Student: The target is a DUF1540 domain-containing protein from Enterococcus: MAIYYFNKKTDARGNHEVHVISCTHCPEDALFIGVFSTCEEALHKASTTHTSKSFDGCRYCCKDCHNG

The starting antibody Fv, numbered sequentially along each chain, is: VH: QVQLVQSGAEVKKPGASVKVSCKASGYTNTVQQISWVRQAPGQGIEWMGWIFDLGGSKNYAQKVQGRVTMTTDRSTSTAYMDLRSLRSDDTAVYYCARKFYDILPDGRLKIPDDVWGQGTTVTVSS VL: DVVMTQSPLSLPVTLGQPASISCRSSQSLLDDNGNTYLNWFQQRPGQSPRRLIYKVSNRSSGVPDRFSGSGSGTDFTLKISRVEAEDVGFYYCMQSFGESYTFGGGTKVEIK

Tutor: All structures and outcomes here come from prediction, so real binding may differ.

Student: Would binding suffer with heavy Trp50Ser/light Phe97Trp?

Tutor: No, it is predicted to hold steady. Ser50 gives up tryptophan's packing on target Ser22, which seems dispensable. Light Trp97 still packs on target His25 and hydrogen-bonds to Thr24 and His25 through its backbone, which a side-chain swap can preserve. The start remains the baseline.

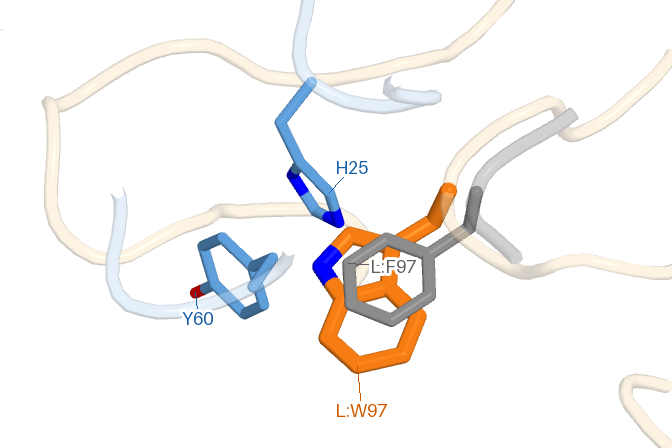
Light Phe97Trp near target His25 and Tyr60, with the old side chain gray, the new orange and the target blue. Here and below, any dashes link polar atoms that lie close in one sampled model; the discussion ignores those that don't recur across predictions.

Student: How does predicted affinity change with heavy Ile111Trp/light Tyr37Asn?

Tutor: It stays about level. The larger Trp111 packs against target Cys26, which isoleucine only grazes, while Asn37 largely loses tyrosine's contact with target Thr24 and His25. Gain and loss may cancel, and neither mutation is kept.

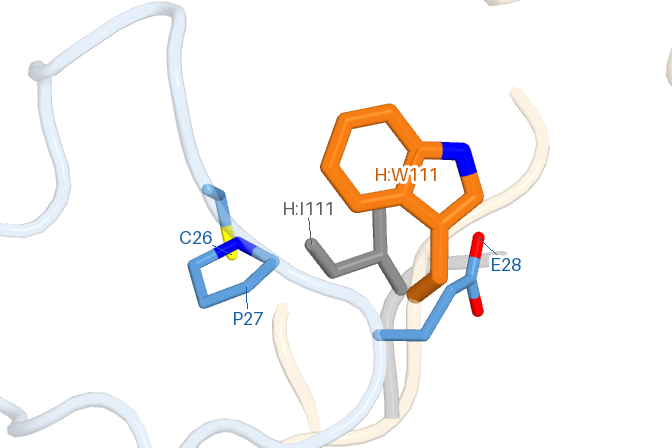
Heavy Ile111Trp beside target Cys26, Pro27 and Glu28.

Student: Does heavy Gly56Arg/Tyr101Ser do anything to binding?

Tutor: Yes, it greatly weakens predicted binding. In the baseline, Gly56 brushes target Met1 and Tyr101 packs on target Ile21. Arginine might crowd the first spot, or serine leave the second uncovered, but no reliable pose emerges to tell us.

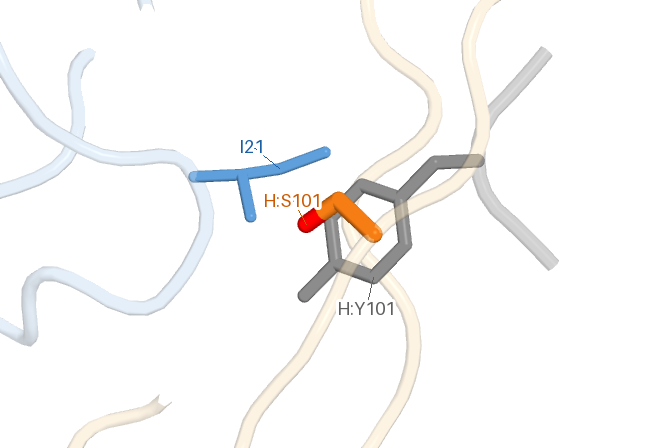
Heavy Tyr101Ser with target Ile21.

Student: What is the effect of heavy Leu109Phe/light Lys55Met?

Tutor: Computed affinity decreases, and the pose is uncertain. Leu109, in CDR-H3, packs on target Tyr5 and Ala30 and forms a backbone hydrogen bond with Ala30. A ring may fit poorly there, though methionine also removes a positive charge near target Glu28.

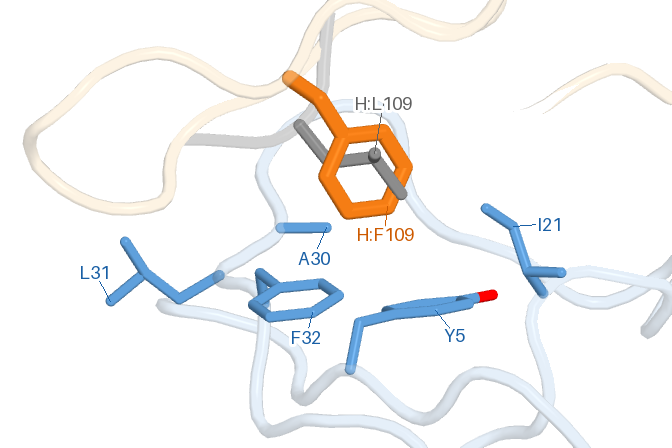
Heavy Leu109Phe among target Tyr5, Ile21, Ala30, Leu31 and Phe32.

Student: Which binds more strongly, heavy Trp50Val/Tyr101Arg or the baseline?

Tutor: The baseline, by prediction. The variant has no trustworthy pose. Since position 50 has already tolerated serine, I suspect the charged arginine against hydrophobic target Ile21, although valine isn't cleared.

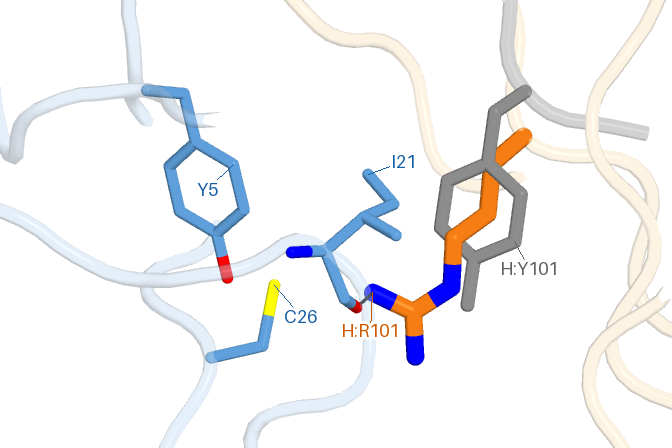
Heavy Tyr101Arg near target Tyr5, Ile21 and Cys26.

Student: Would heavy Val31Asp/Tyr101Trp hurt binding?

Tutor: No, it should hold steady. Trp101 covers target Ile21 as tyrosine does. Asp31, in CDR-H1, keeps valine's contact with target Ile3 but loses Ile21. The baseline stays.

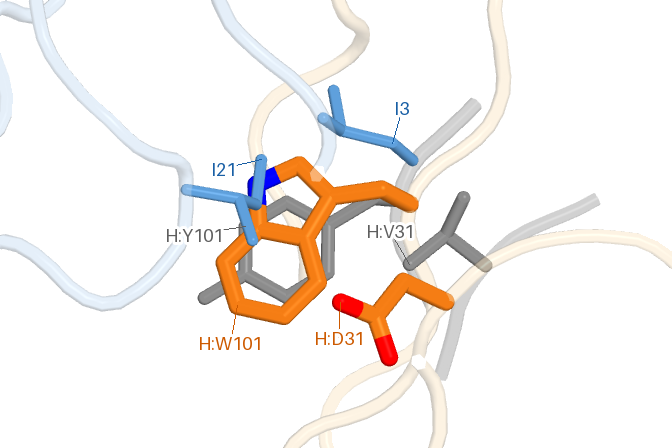
Heavy Val31Asp and Tyr101Trp with target Ile3 and Ile21.

Student: Describe the affinity change with heavy Gly55Arg/Tyr101Leu.

Tutor: Predicted affinity falls, with no dependable pose. Gly55 lies close to target Met1 and Ala2, where arginine may lack room. Leucine could in principle pack on target Ile21, but the two effects can't be separated.

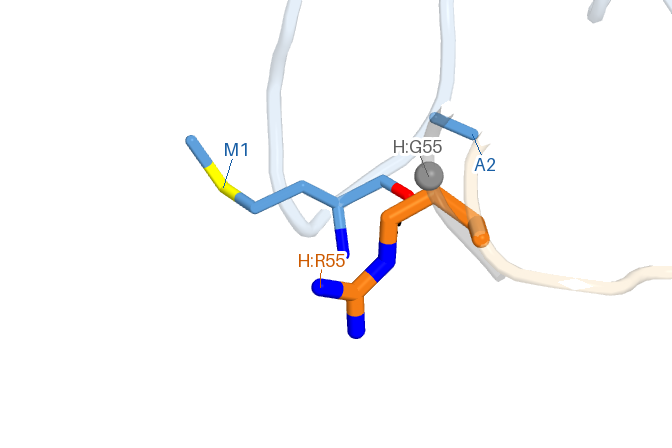
Heavy Gly55Arg beside target Met1 and Ala2.

Student: Does heavy Leu54Phe/Asp114Pro affect binding?

Tutor: Yes, it strengthens modelled binding and becomes the baseline. Leu54, in CDR-H2, packs on target Ile3 alone, whereas phenylalanine spans Ile3 and Val35, plausibly burying more of these hydrophobic strand residues. Position 114 makes no lasting target contact either way, but proline might steady CDR-H3, so the credit is unresolved.

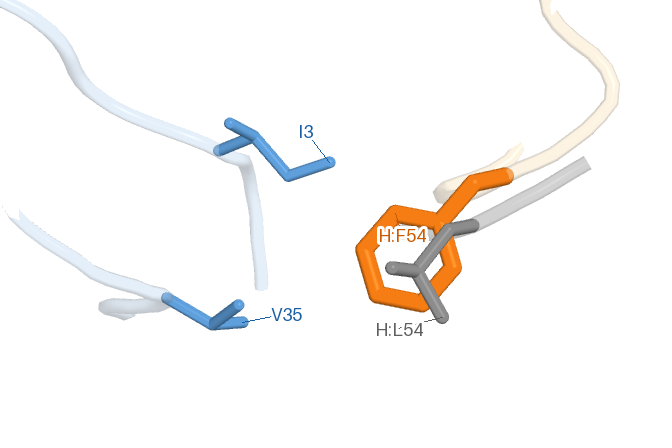
Heavy Leu54Phe with target Ile3 and Val35.

Student: Evaluate heavy Ser57Thr/light Asp31Leu.

Tutor: Expected affinity decreases. Thr57 gains packing on target Ser22. Light Leu31 still packs on target His25 and Tyr60 but cannot make aspartate's hydrogen bond to His25, and light Asn33 loses its bond to target Glu17. Those polar losses probably outweigh the added packing.

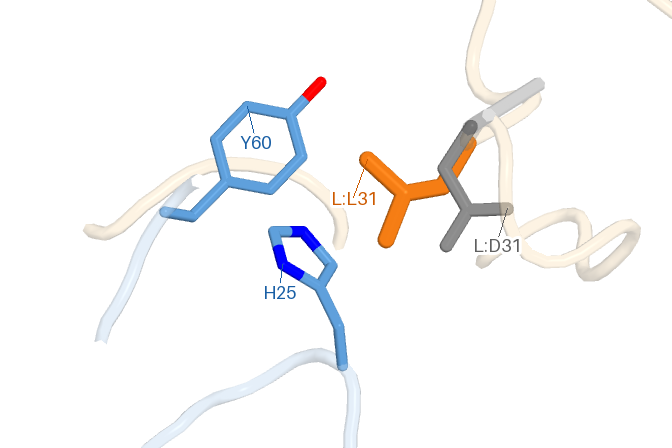
Light Asp31Leu with target His25 and Tyr60.

Student: Rank light Asp32Tyr/Phe97Tyr against the baseline.

Tutor: They look equivalent in the model, so the baseline stays. Tyr32 gives up a salt bridge with target Arg59, perhaps compensating by hydrogen-bonding to target Glu17 and packing on Glu17, Arg59 and Tyr60. Tyr97 keeps phenylalanine's contacts.

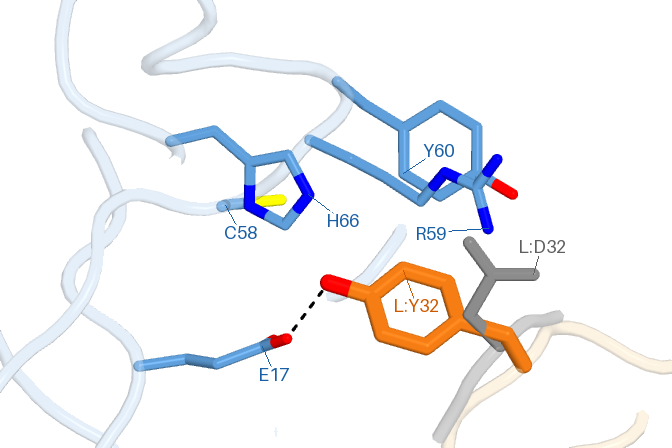
Light Asp32Tyr among target Glu17, Cys58, Arg59, Tyr60 and His66.

Student: Would binding suffer with heavy Phe52Asp/Ile103Leu?

Tutor: Yes, it is predicted to suffer. Phe52 packs on target Ile21 and Ser22, while aspartate retains only Ser22. Leu103 preserves the contact with target Phe32, so replacing a hydrophobic ring with a charge is the likelier cause.

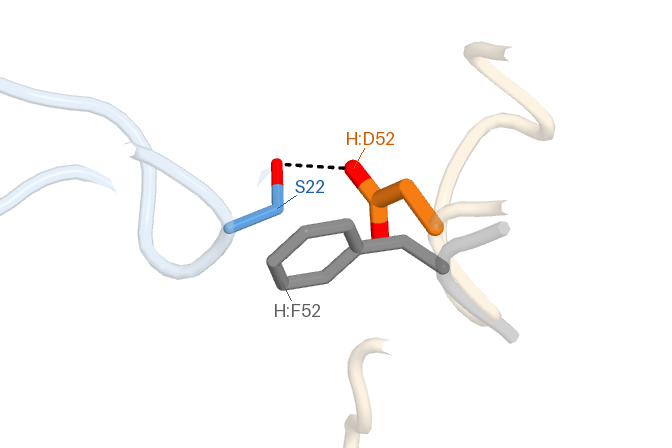
Heavy Phe52Asp near target Ser22, with the old binder laid onto the new pose.

Student: What happens to affinity with heavy Phe52Leu/Phe54Leu?

Tutor: Predicted affinity falls. Leu52 keeps target Ile21 but loses Ser22, and Leu54 loses target Val35 and hardly reaches Ile3. Hydrophobicity alone seems insufficient here, and the reach of one or both rings probably matters.

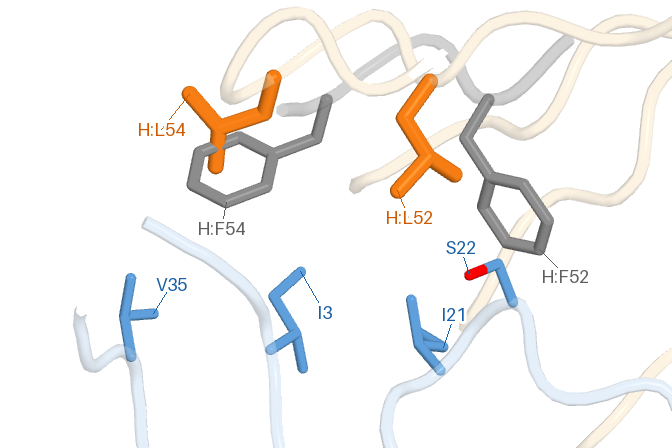
Heavy Phe52Leu and Phe54Leu with target Ile3, Ile21, Ser22 and Val35.

Student: Does heavy Tyr101Thr/light Tyr54Thr change binding?

Tutor: Not really; it is computed to be neutral and isn't kept. Light position 54, in the framework, has no stable target contact before or after. Thr101 still packs on target Ile21, so a ring appears optional there, and the earlier losses with serine, arginine and leucine may owe something to their partner mutations.

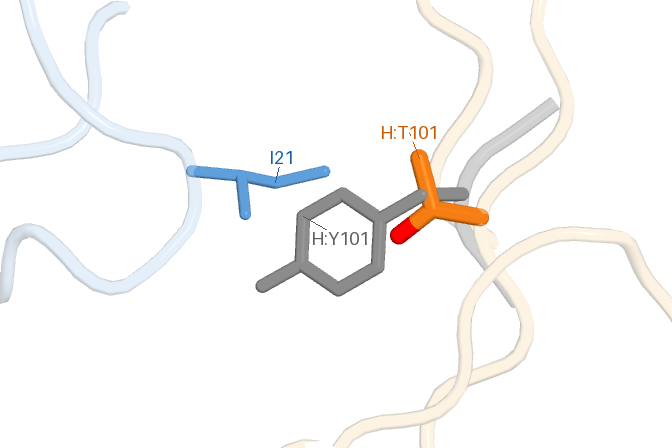
Heavy Tyr101Thr with target Ile21.

Student: Assess heavy Gly107Asn/Leu109Ala.

Tutor: Modelled affinity decreases. Gly107 makes a backbone hydrogen bond with target Phe32, which asparagine loses, perhaps because the loop needs glycine's conformational freedom. Ala109 keeps its bond to target Ala30 and its contacts with Tyr5 and Ala30, though its smaller size could also cost something.

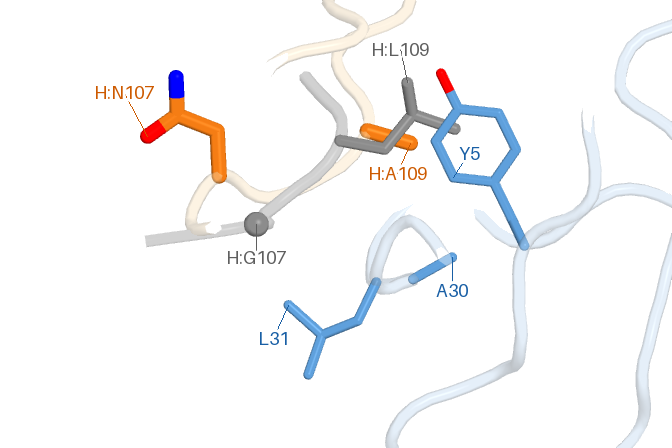
Heavy Gly107Asn and Leu109Ala near target Tyr5, Ala30 and Leu31.

Student: How does light Glu99Leu/Ser100Pro rank against the baseline?

Tutor: The variant is predicted to bind more strongly and becomes the baseline. Glu99 only skims target Thr24, whereas leucine packs against it, a reasonable match for threonine's methyl group. Position 100 has no persistent target contact, but proline may help by stiffening CDR-L3.

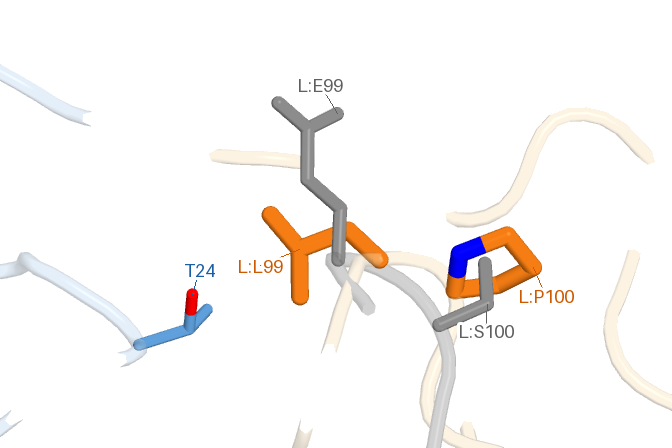
Light Glu99Leu and Ser100Pro with target Thr24.

Student: Would heavy Ile111Pro/light Val56Leu weaken binding?

Tutor: No, predicted binding holds steady, and the baseline is unchanged. Ile111 packs on target Cys26 in this baseline, and proline does likewise. Light position 56 makes no regular contact with either side chain.

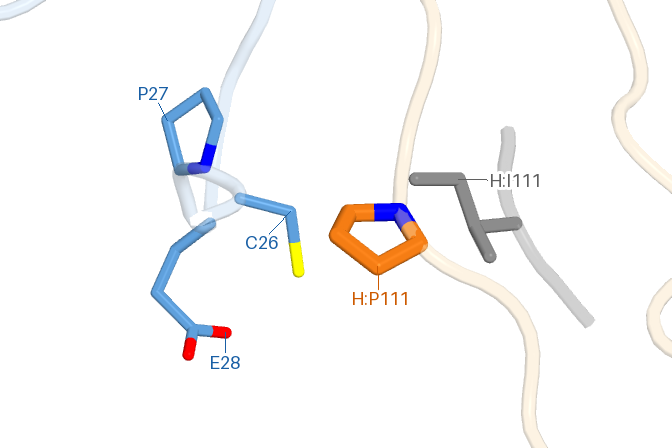
Heavy Ile111Pro beside target Cys26, Pro27 and Glu28.

Student: Describe the affinity change with heavy Ser57Pro/Asp102Phe.

Tutor: Predicted affinity rises, and both mutations are kept. Pro57 packs on target Ser22, which serine scarcely reaches, and nearby heavy Gly55 gains a backbone hydrogen bond with target Ile3. Proline may hold CDR-H2 in a suitable shape. Position 102 has no consistent target contact before or after, so the contacts don't explain any share it has.

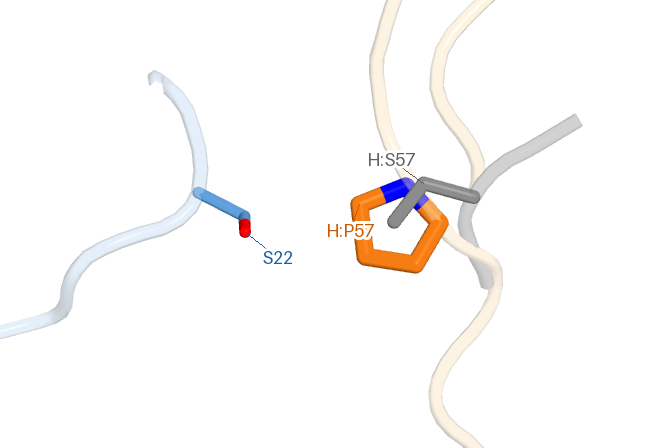
Heavy Ser57Pro with target Ser22.

Student: Which design is best overall?

Tutor: That one, combining heavy Leu54Phe/Ser57Pro/Asp102Phe/Asp114Pro with light Glu99Leu/Ser100Pro. It is predicted to bind far better than the start, with a confidently modelled interface. Its sequence is: VH: QVQLVQSGAEVKKPGASVKVSCKASGYTNTVQQISWVRQAPGQGIEWMGWIFDFGGPKNYAQKVQGRVTMTTDRSTSTAYMDLRSLRSDDTAVYYCARKFYFILPDGRLKIPDPVWGQGTTVTVSS VL: DVVMTQSPLSLPVTLGQPASISCRSSQSLLDDNGNTYLNWFQQRPGQSPRRLIYKVSNRSSGVPDRFSGSGSGTDFTLKISRVEAEDVGFYYCMQSFGLPYTFGGGTKVEIK

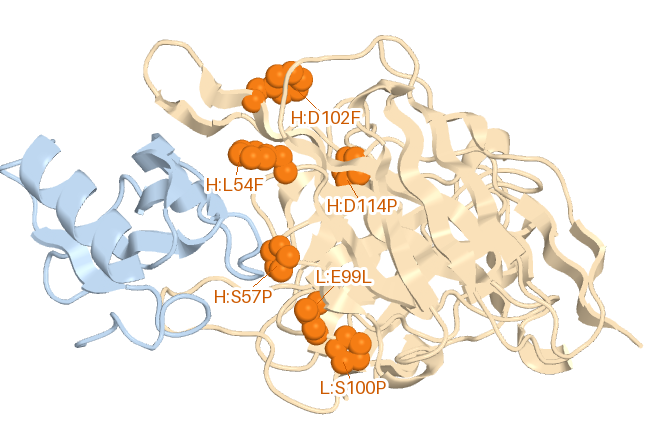
The final complex, with the target pale blue, the binder pale orange and side chains that differ from the start as orange spheres.

Student: What does this target want from a binder?

Tutor: The predictions favor hydrophobic cover for target Ile3, Ile21 and Val35, with phenylalanines at heavy 52 and 54 and tyrosine, tryptophan or threonine at heavy 101. They also favor backbone pairing: heavy Gly55 with target Ile3, Gly107 with Phe32, and Leu109 with Ala30.

On the light chain, they favor Asp31 hydrogen-bonding to target His25, an aromatic at 97 against that histidine, and leucine at 99 against target Thr24. Light 32 can meet target Arg59 with aspartate or tyrosine, and light Lys55 ends up in a salt bridge with target Glu28. Prolines at heavy 57, heavy 114 and light 100 accompany the gains, possibly by shaping the loops.

The predictions argue against arginine at heavy 55, 56 or 101, replacing heavy Gly107, phenylalanine or alanine at heavy 109, shrinking the CDR-H2 rings at 52 and 54, and removing light Asp31's hydrogen bond. Every mutation comes with a partner, so each single-position preference remains an inference.